# Shaping a nanobody against holo-[acyl-carrier protein] synthase

A tryptophan on a strand is the largest residue in this site on holo-[acyl-carrier protein] synthase from Bacillaceae. Tyrosines, aliphatic side chains and polar residues make up the rest. The binder is a nanobody, and its structures and changes in binding all come from computer prediction, with nothing measured in a laboratory.

Target sequence: MIMGIGIDITELERWHDNKVSRKVFTHSELQWCKGEPDKYAIIWSIKEAVVKALGTGFRNNITWRDIEVINYQNNYLVKLSENVMNTFKINYNRDVFWVNVTKTNDMVLAQVIWERY

Starting nanobody: QVQLQESGGGLVQAGGSLRLSCAASGGTFLLKAMAWFRQAPGKAREFAAGINIPGGGTDYEDSVKGRFTISRDNAKNTMYLQMNSLKPEDTAVYYCAAGLSPISRGDWNPSKMDYWGKGTQVTVSS

A model of the two together, with the target as the first chain:
Amino acid sequence: MIMGIGIDITELERWHDNKVSRKVFTHSELQWCKGEPDKYAIIWSIKEAVVKALGTGFRNNITWRDIEVINYQNNYLVKLSENVMNTFKINYNRDVFWVNVTKTNDMVLAQVIWERY
Amino acid sequence: QVQLQESGGGLVQAGGSLRLSCAASGGTFLLKAMAWFRQAPGKAREFAAGINIPGGGTDYEDSVKGRFTISRDNAKNTMYLQMNSLKPEDTAVYYCAAGLSPISRGDWNPSKMDYWGKGTQVTVSS
Repeated sequence: MIMGIGIDITELERWHDNKVSRKVFTHSELQWCKGEPDKYAIIWSIKEAVVKALGTGFRNNITWRDIEVINYQNNYLVKLSENVMNTFKINYNRDVFWVNVTKTNDMVLAQVIWERY
Repeated sequence: QVQLQESGGGLVQAGGSLRLSCAASGGTFLLKAMAWFRQAPGKAREFAAGINIPGGGTDYEDSVKGRFTISRDNAKNTMYLQMNSLKPEDTAVYYCAAGLSPISRGDWNPSKMDYWGKGTQVTVSS
């Protein structure tokens, strides 16, 4: 059953001179990005899309760092904090977050589908 | 780093049974599928049985269906293969494999797996 869908688009130009907030990105995400604007845009858009798929912004003290994005061979995986998992009754034995990223010269589009089996 | 450790292989007489285990450790929340593949001497590595972690759906290669049962203990992150009514043609190295996405029925192949164990030998004597 689809529990939620989230889509986010961000312009790459926004990330060239934008100040990177450590309140948004985890240490592991910052290490992966290594200052590359495209990577920051991808991580941000995935986090936004996940929040939209969960259904309503930042309720229940959910912060950007509660959603960690992991890159594996150009696939993007989502690791959720205990707070998010408890709030939404998420269990990796029944919940899947499907992540797709499309990048153009100017923009990043992230699409997230939260499916529960 | 996800690591997969097989155990339970050995020598058994035809008609006998074995239970293989595959313990997964490190980053196991990433895993969405686990499977057993087998490679007989002189043959390609072939799918035997698979389980999707979300929902617990199972799939089997036709020649083992009804004889082999795949299962998983979610708490221990351990997959099992119960092999009954073993035949000499079941002789192979059995590999545990794991993937980062659920696998559709009929789409279990080595290219869909992201992690592999080192394999355990199963030998069925006549």

Residues are numbered sequentially along each chain, not by an antibody scheme. Every substitution is in the binder, and each variant is compared with the working design, the best one so far.

## Variant 1: P102V

Problem: P102 in CDR3 rests against target W98. Would the binder bind better or worse after P102V?

Solution: Neither; predicted binding is similar. Valine keeps W98 and reaches target Y117, while binder K32 meets target V96. One compact nonpolar residue seems to stand in for another, without a clear gain. P102 stays.

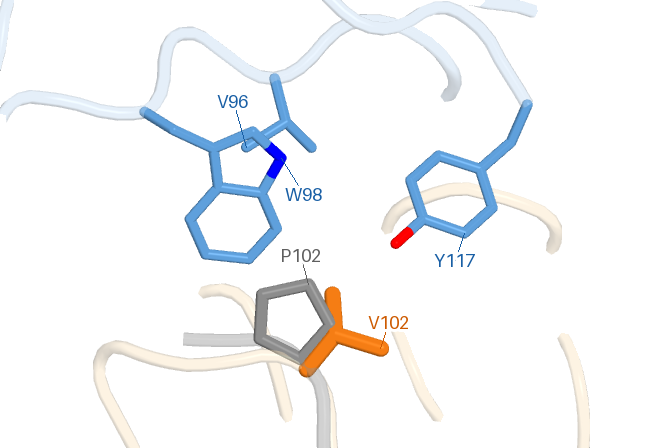
P102V with target V96, W98 and Y117, showing the old side chain in gray, the new in orange and the target's residues in blue. Each close-up shows one of several predicted models, with close polar atoms joined by dashes; a bond that most other predictions lack is treated as absent in the text.

## Variant 2: F29W

Problem: F29 in CDR1 lies against target I70, K79 and Y92. Does F29W make this a weaker binder?

Solution: No, a stronger one in the prediction. Tryptophan keeps those partners and adds target V78. Its larger ring system probably covers more of this mostly nonpolar patch. W29 enters the working design.

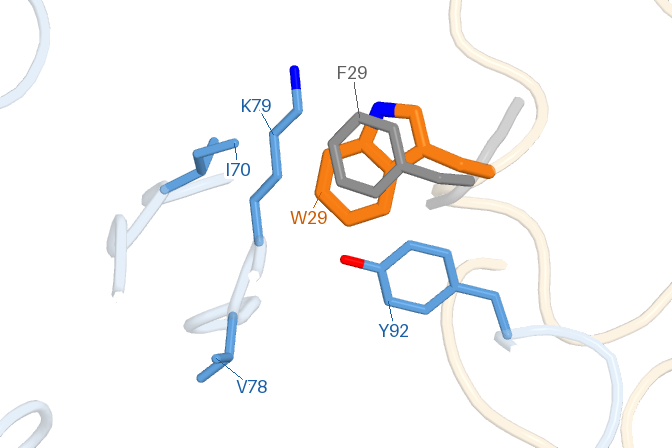
F29W with target I70, V78, K79 and Y92.

## Variant 3: L30F

Problem: L30 in CDR1 touches target L77. Could you say whether L30F is likely to hurt the interaction?

Solution: No, it is predicted to help. Phenylalanine has the same partner, so no new contact explains the gain, though a broad ring may cover L77 more fully. F30 is kept.

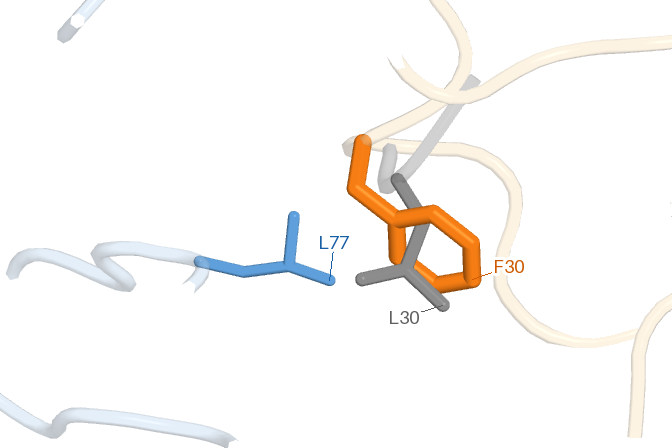
L30F with target L77.

## Variant 4: I53P

Problem: I53 in CDR2 sits against target N93. What is the verdict on I53P: tighter, looser or the same binding?

Solution: Far looser, as predicted, and the binder can no longer be placed reliably on the target. Proline removes a backbone NH and, directly before binder P54, may distort the loop. I53 stays.

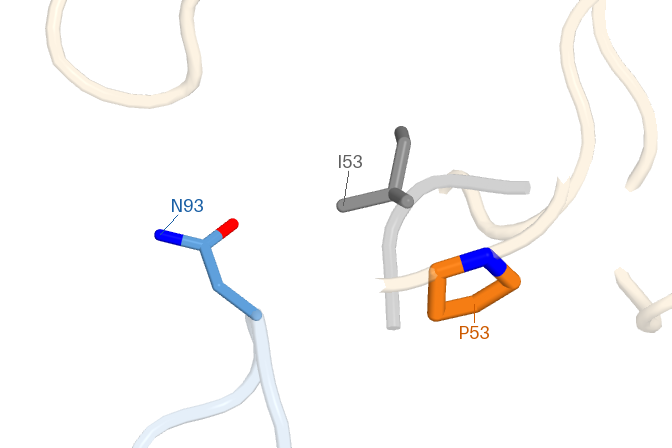
I53P with target N93.

## Variant 5: D114T

Problem: D114 in CDR3 contacts target Y72. Would binding be better or worse after D114T?

Solution: Better, by prediction. Threonine only grazes target Y72 and Q73, so the contacts do not account for it. Removing a charge, which is costly to shield from water beside an aromatic ring, may be the benefit. T114 is carried forward.

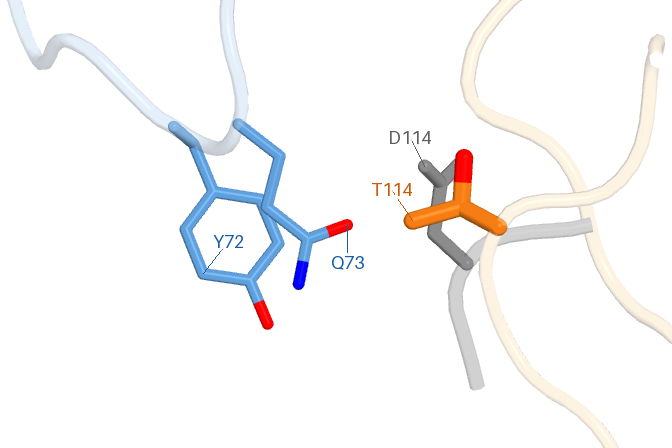
D114T with target Y72 and Q73.

## Variant 6: S101Q

Problem: S101 in CDR3 touches target W98. Does S101Q weaken the binder?

Solution: No, computed binding is about unchanged. Glutamine keeps W98 and forms a hydrogen bond to target N75. That bond may only repay the cost of displacing water and ordering a longer side chain. S101 stays.

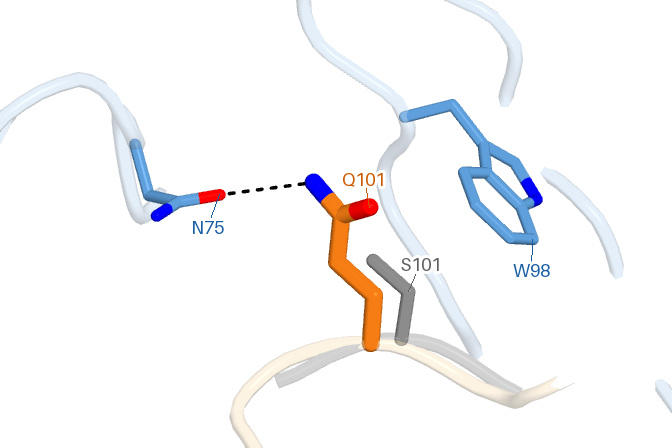
S101Q with target N75 and W98.

## Variant 7: G57R and T114F

Problem: G57 in CDR2 has no lasting contact with the target, and T114 in CDR3 brushes target Y72 and Q73. Are G57R and T114F together likely to hurt the interaction?

Solution: No, they are expected to help. Phenylalanine settles against Y72 and Q73, while arginine finds no regular partner. Aromatic contact with Y72 is a plausible reason, but neither substitution is tested alone. Both enter the working design.

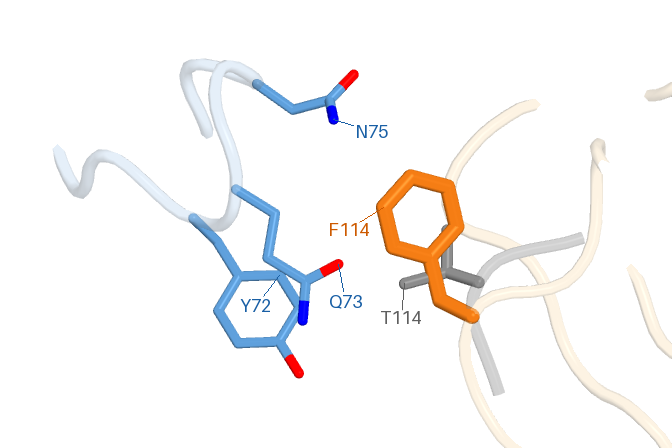
T114F with target Y72, Q73 and N75.

## Variant 8: P102I

Problem: In the current working design, P102 in CDR3 lies against target V96 and W98. Is binding tighter, looser or the same with P102I?

Solution: Looser, in the model. Isoleucine keeps W98 but trades V96 for target Y117. Binder K32 loses its hydrogen bonds to the backbone of target Y92 and D95, and binder L100 leaves target N75. Since the smaller valine is tolerated in an earlier design, the extra bulk may be shifting the binder. P102 stays.

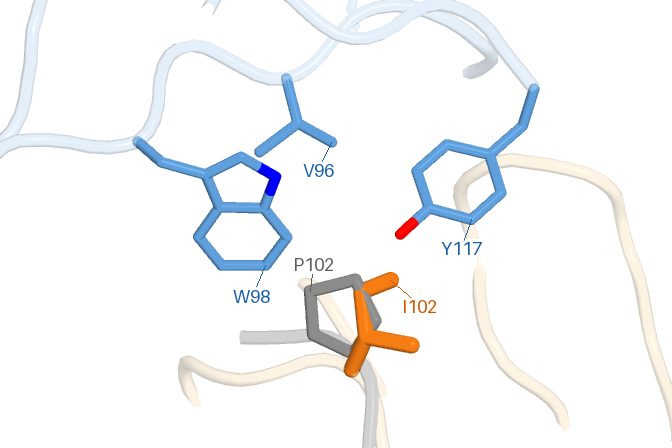
P102I with target V96, W98 and Y117.

## Variant 9: P54S and Y115M

Problem: P54 in CDR2 contacts target R94, V96 and Y117. Y115 in CDR3 rests on target Y72 and hydrogen-bonds to it. Would the binder do better or worse with P54S and Y115M?

Solution: Far worse, according to the prediction. Serine keeps R94 and Y117 and hydrogen-bonds to the backbone of target N93, but loses V96. Methionine holds no consistent contact, although binder W29 gains target L77. Losing the proline's rigidity, the tyrosine's interactions or both could be responsible. Neither substitution is kept.

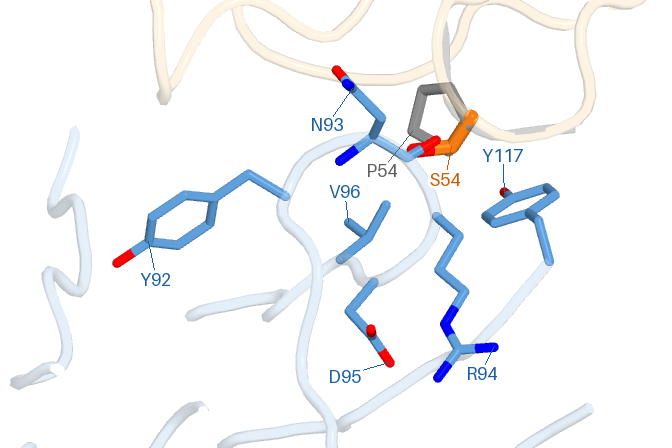
P54S with target Y92, N93, R94, D95, V96 and Y117.

## Variant 10: L100Y

Problem: L100 in CDR3 sits against target Y72 and N75. Does L100Y make the binder weaker?

Solution: Yes, it is predicted to be weaker. Tyrosine keeps both partners and adds target L77, but binder K32 loses its hydrogen bond to the backbone of target D95. The bulky, rigid ring may be accommodated at the expense of the fit nearby. L100 stays.

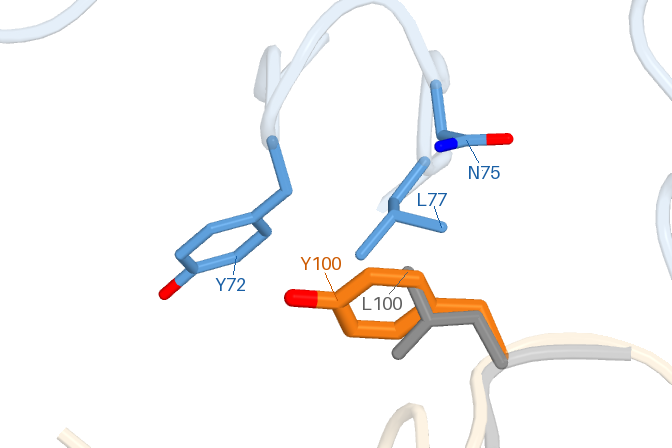
L100Y with target Y72, N75 and L77.

## Variant 11: I53T and P102L

Problem: I53 in CDR2 touches target N93, and P102 in CDR3 touches target V96 and W98. Could you say whether I53T with P102L is likely to hurt the interaction?

Solution: Yes, it is predicted to hurt badly, and no dependable bound arrangement emerges. Threonine offers less nonpolar surface at 53, and leucine adds bulk at 102. Both positions have already proved sensitive, so either could be the cause. The working design is unchanged.

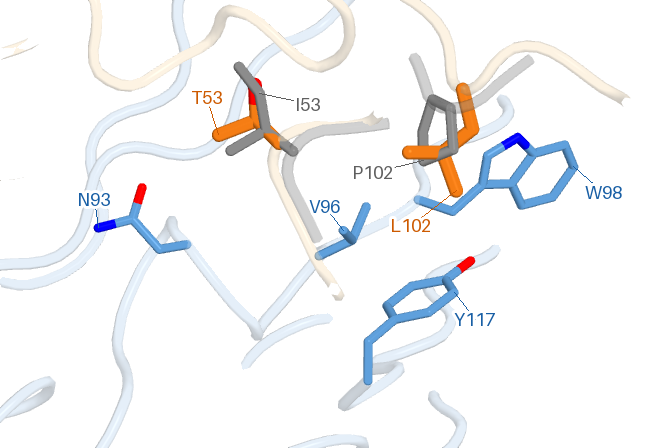
P102L and I53T with target N93, V96, W98 and Y117.

## Variant 12: L100M and Y115Q

Problem: In CDR3, L100 contacts target Y72 and N75, while Y115 lies against Y72 and hydrogen-bonds to it. What is the verdict on L100M with Y115Q: tighter, looser or the same?

Solution: Tighter, as computed. Methionine keeps Y72 and N75, glutamine makes no persistent contact, and binder W29 gains target L77. Flexible methionine may fit where tyrosine's ring does not, but the credit belongs to the pair, and both are kept. Because Y115 can be spared here, P54S becomes the likelier cause of the loss in variant 9, though that is unproven.

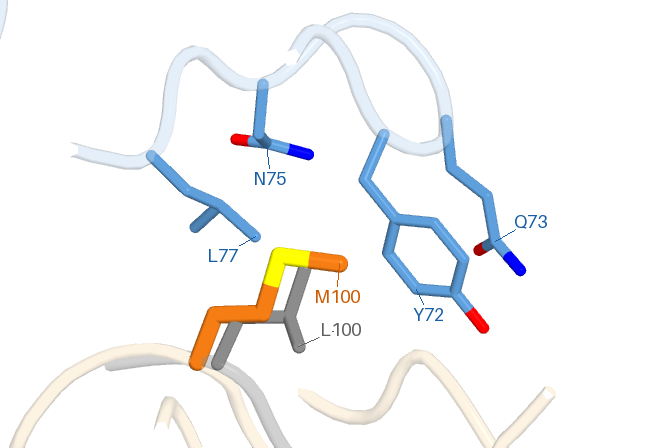
L100M with target Y72, Q73, N75 and L77.

## Variant 13: W29F

Problem: W29 in CDR1 now spans target I70, L77, V78, K79 and Y92. Would binding be better or worse after W29F?

Solution: Worse, the prediction says. Phenylalanine loses V78 and keeps the rest. This mirrors variant 2 and supports the inference that tryptophan's extra reach matters. W29 stays.

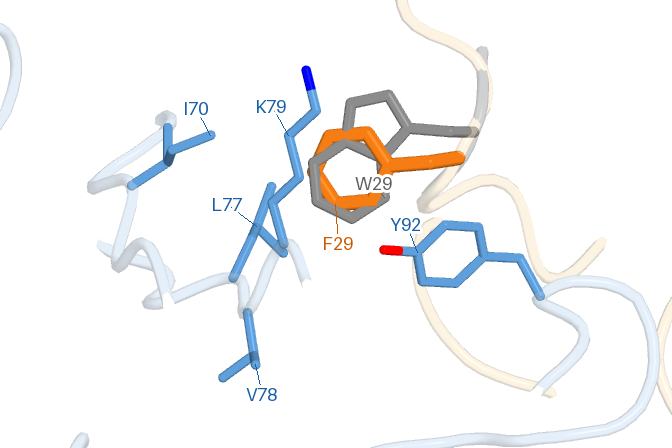
W29F with target I70, L77, V78, K79 and Y92.

## Variant 14: G55V

Problem: G55 in CDR2 makes only glancing contact with target N93 and Y117. Does G55V make this a weaker binder?

Solution: Yes, far weaker in the model. Valine meets Y117, but binder P54 loses target V96, and binder K32 loses its hydrogen bond to the backbone of target D95. The loop may need a backbone shape or a close approach that glycine allows. G55 stays.

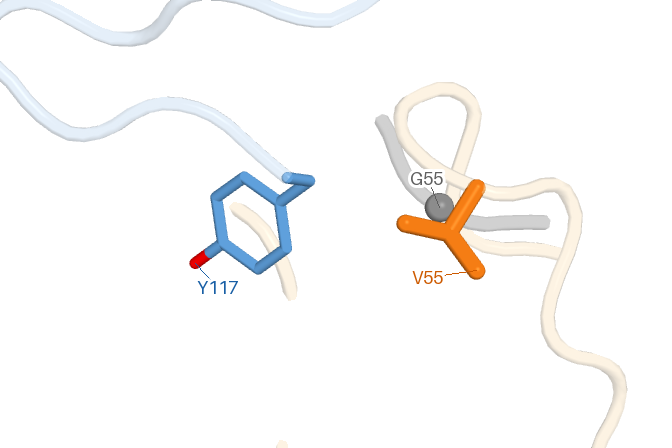
G55V with target Y117.

## Variant 15: G55Q

Problem: G55 in CDR2 again starts out just brushing target N93 and Y117. Is G55Q likely to hurt the interaction?

Solution: Yes, it is predicted to hurt, though less than valine does. Glutamine also meets Y117, and binder K32 again loses its bond to the target D95 backbone. Either side chain seems to disturb the fit, with valine's branch near the backbone perhaps harder to accommodate. G55 stays.

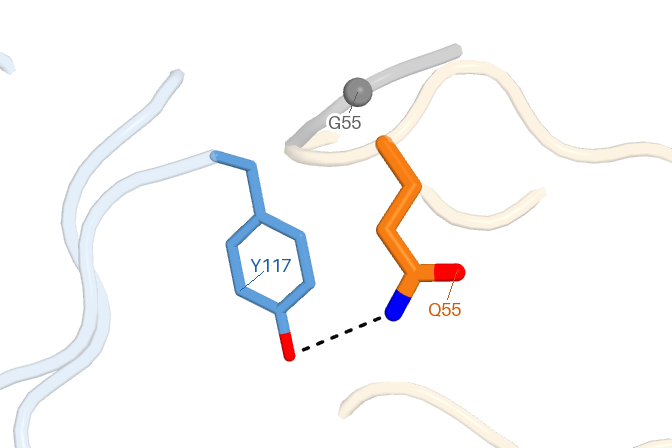
G55Q with target Y117.

## What this target wants from a binder

The best design is variant 12, which carries F29W, L30F, G57R, L100M, D114F and Y115Q relative to the start. It is predicted to bind far better than the starting nanobody, with a confidently modelled interface.

Final nanobody: QVQLQESGGGLVQAGGSLRLSCAASGGTWFLKAMAWFRQAPGKAREFAAGINIPGGRTDYEDSVKGRFTISRDNAKNTMYLQMNSLKPEDTAVYYCAAGMSPISRGDWNPSKMFQWGKGTQVTVSS

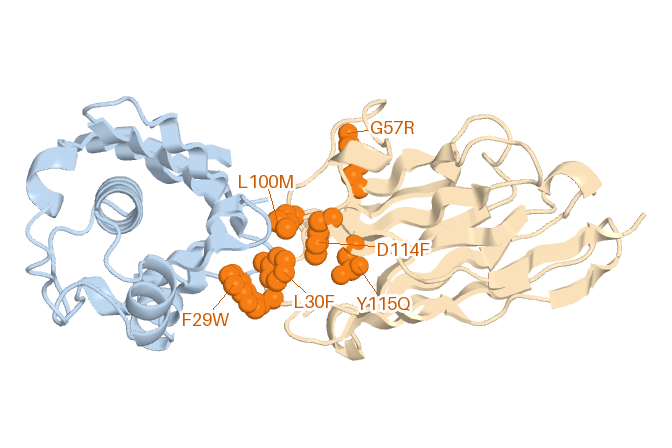
The whole final complex, with the target in pale blue, the binder in pale orange and side chains that differ from the start as orange spheres.

The predictions favor large aromatic residues in CDR1: tryptophan at 29 across target I70, L77, V78, K79 and Y92, and phenylalanine at 30 against target Y72 and L77. They also favor uncharged side chains around target Y72, with methionine at 100 and phenylalanine at 114, although each arrives with a second substitution. Binder R57 and Q115 have no demonstrated role of their own.

Elsewhere, the predictions favor keeping the existing shape. That means isoleucine at 53, proline at 54 and glycine at 55 beside the target's N93 loop, and a compact residue such as proline at 102 against target W98. At 101, serine and glutamine do about equally well. Binder K32 is never substituted, but its hydrogen bond to the target D95 backbone disappears in several weaker variants, so it looks worth preserving.

The changes to avoid, by these predictions, are proline at 53, valine or glutamine at 55, tyrosine at 100, isoleucine at 102, and a return to phenylalanine at 29 or aspartate at 114. A new contact is a poor guide on its own, because it can come at the cost of the fit elsewhere.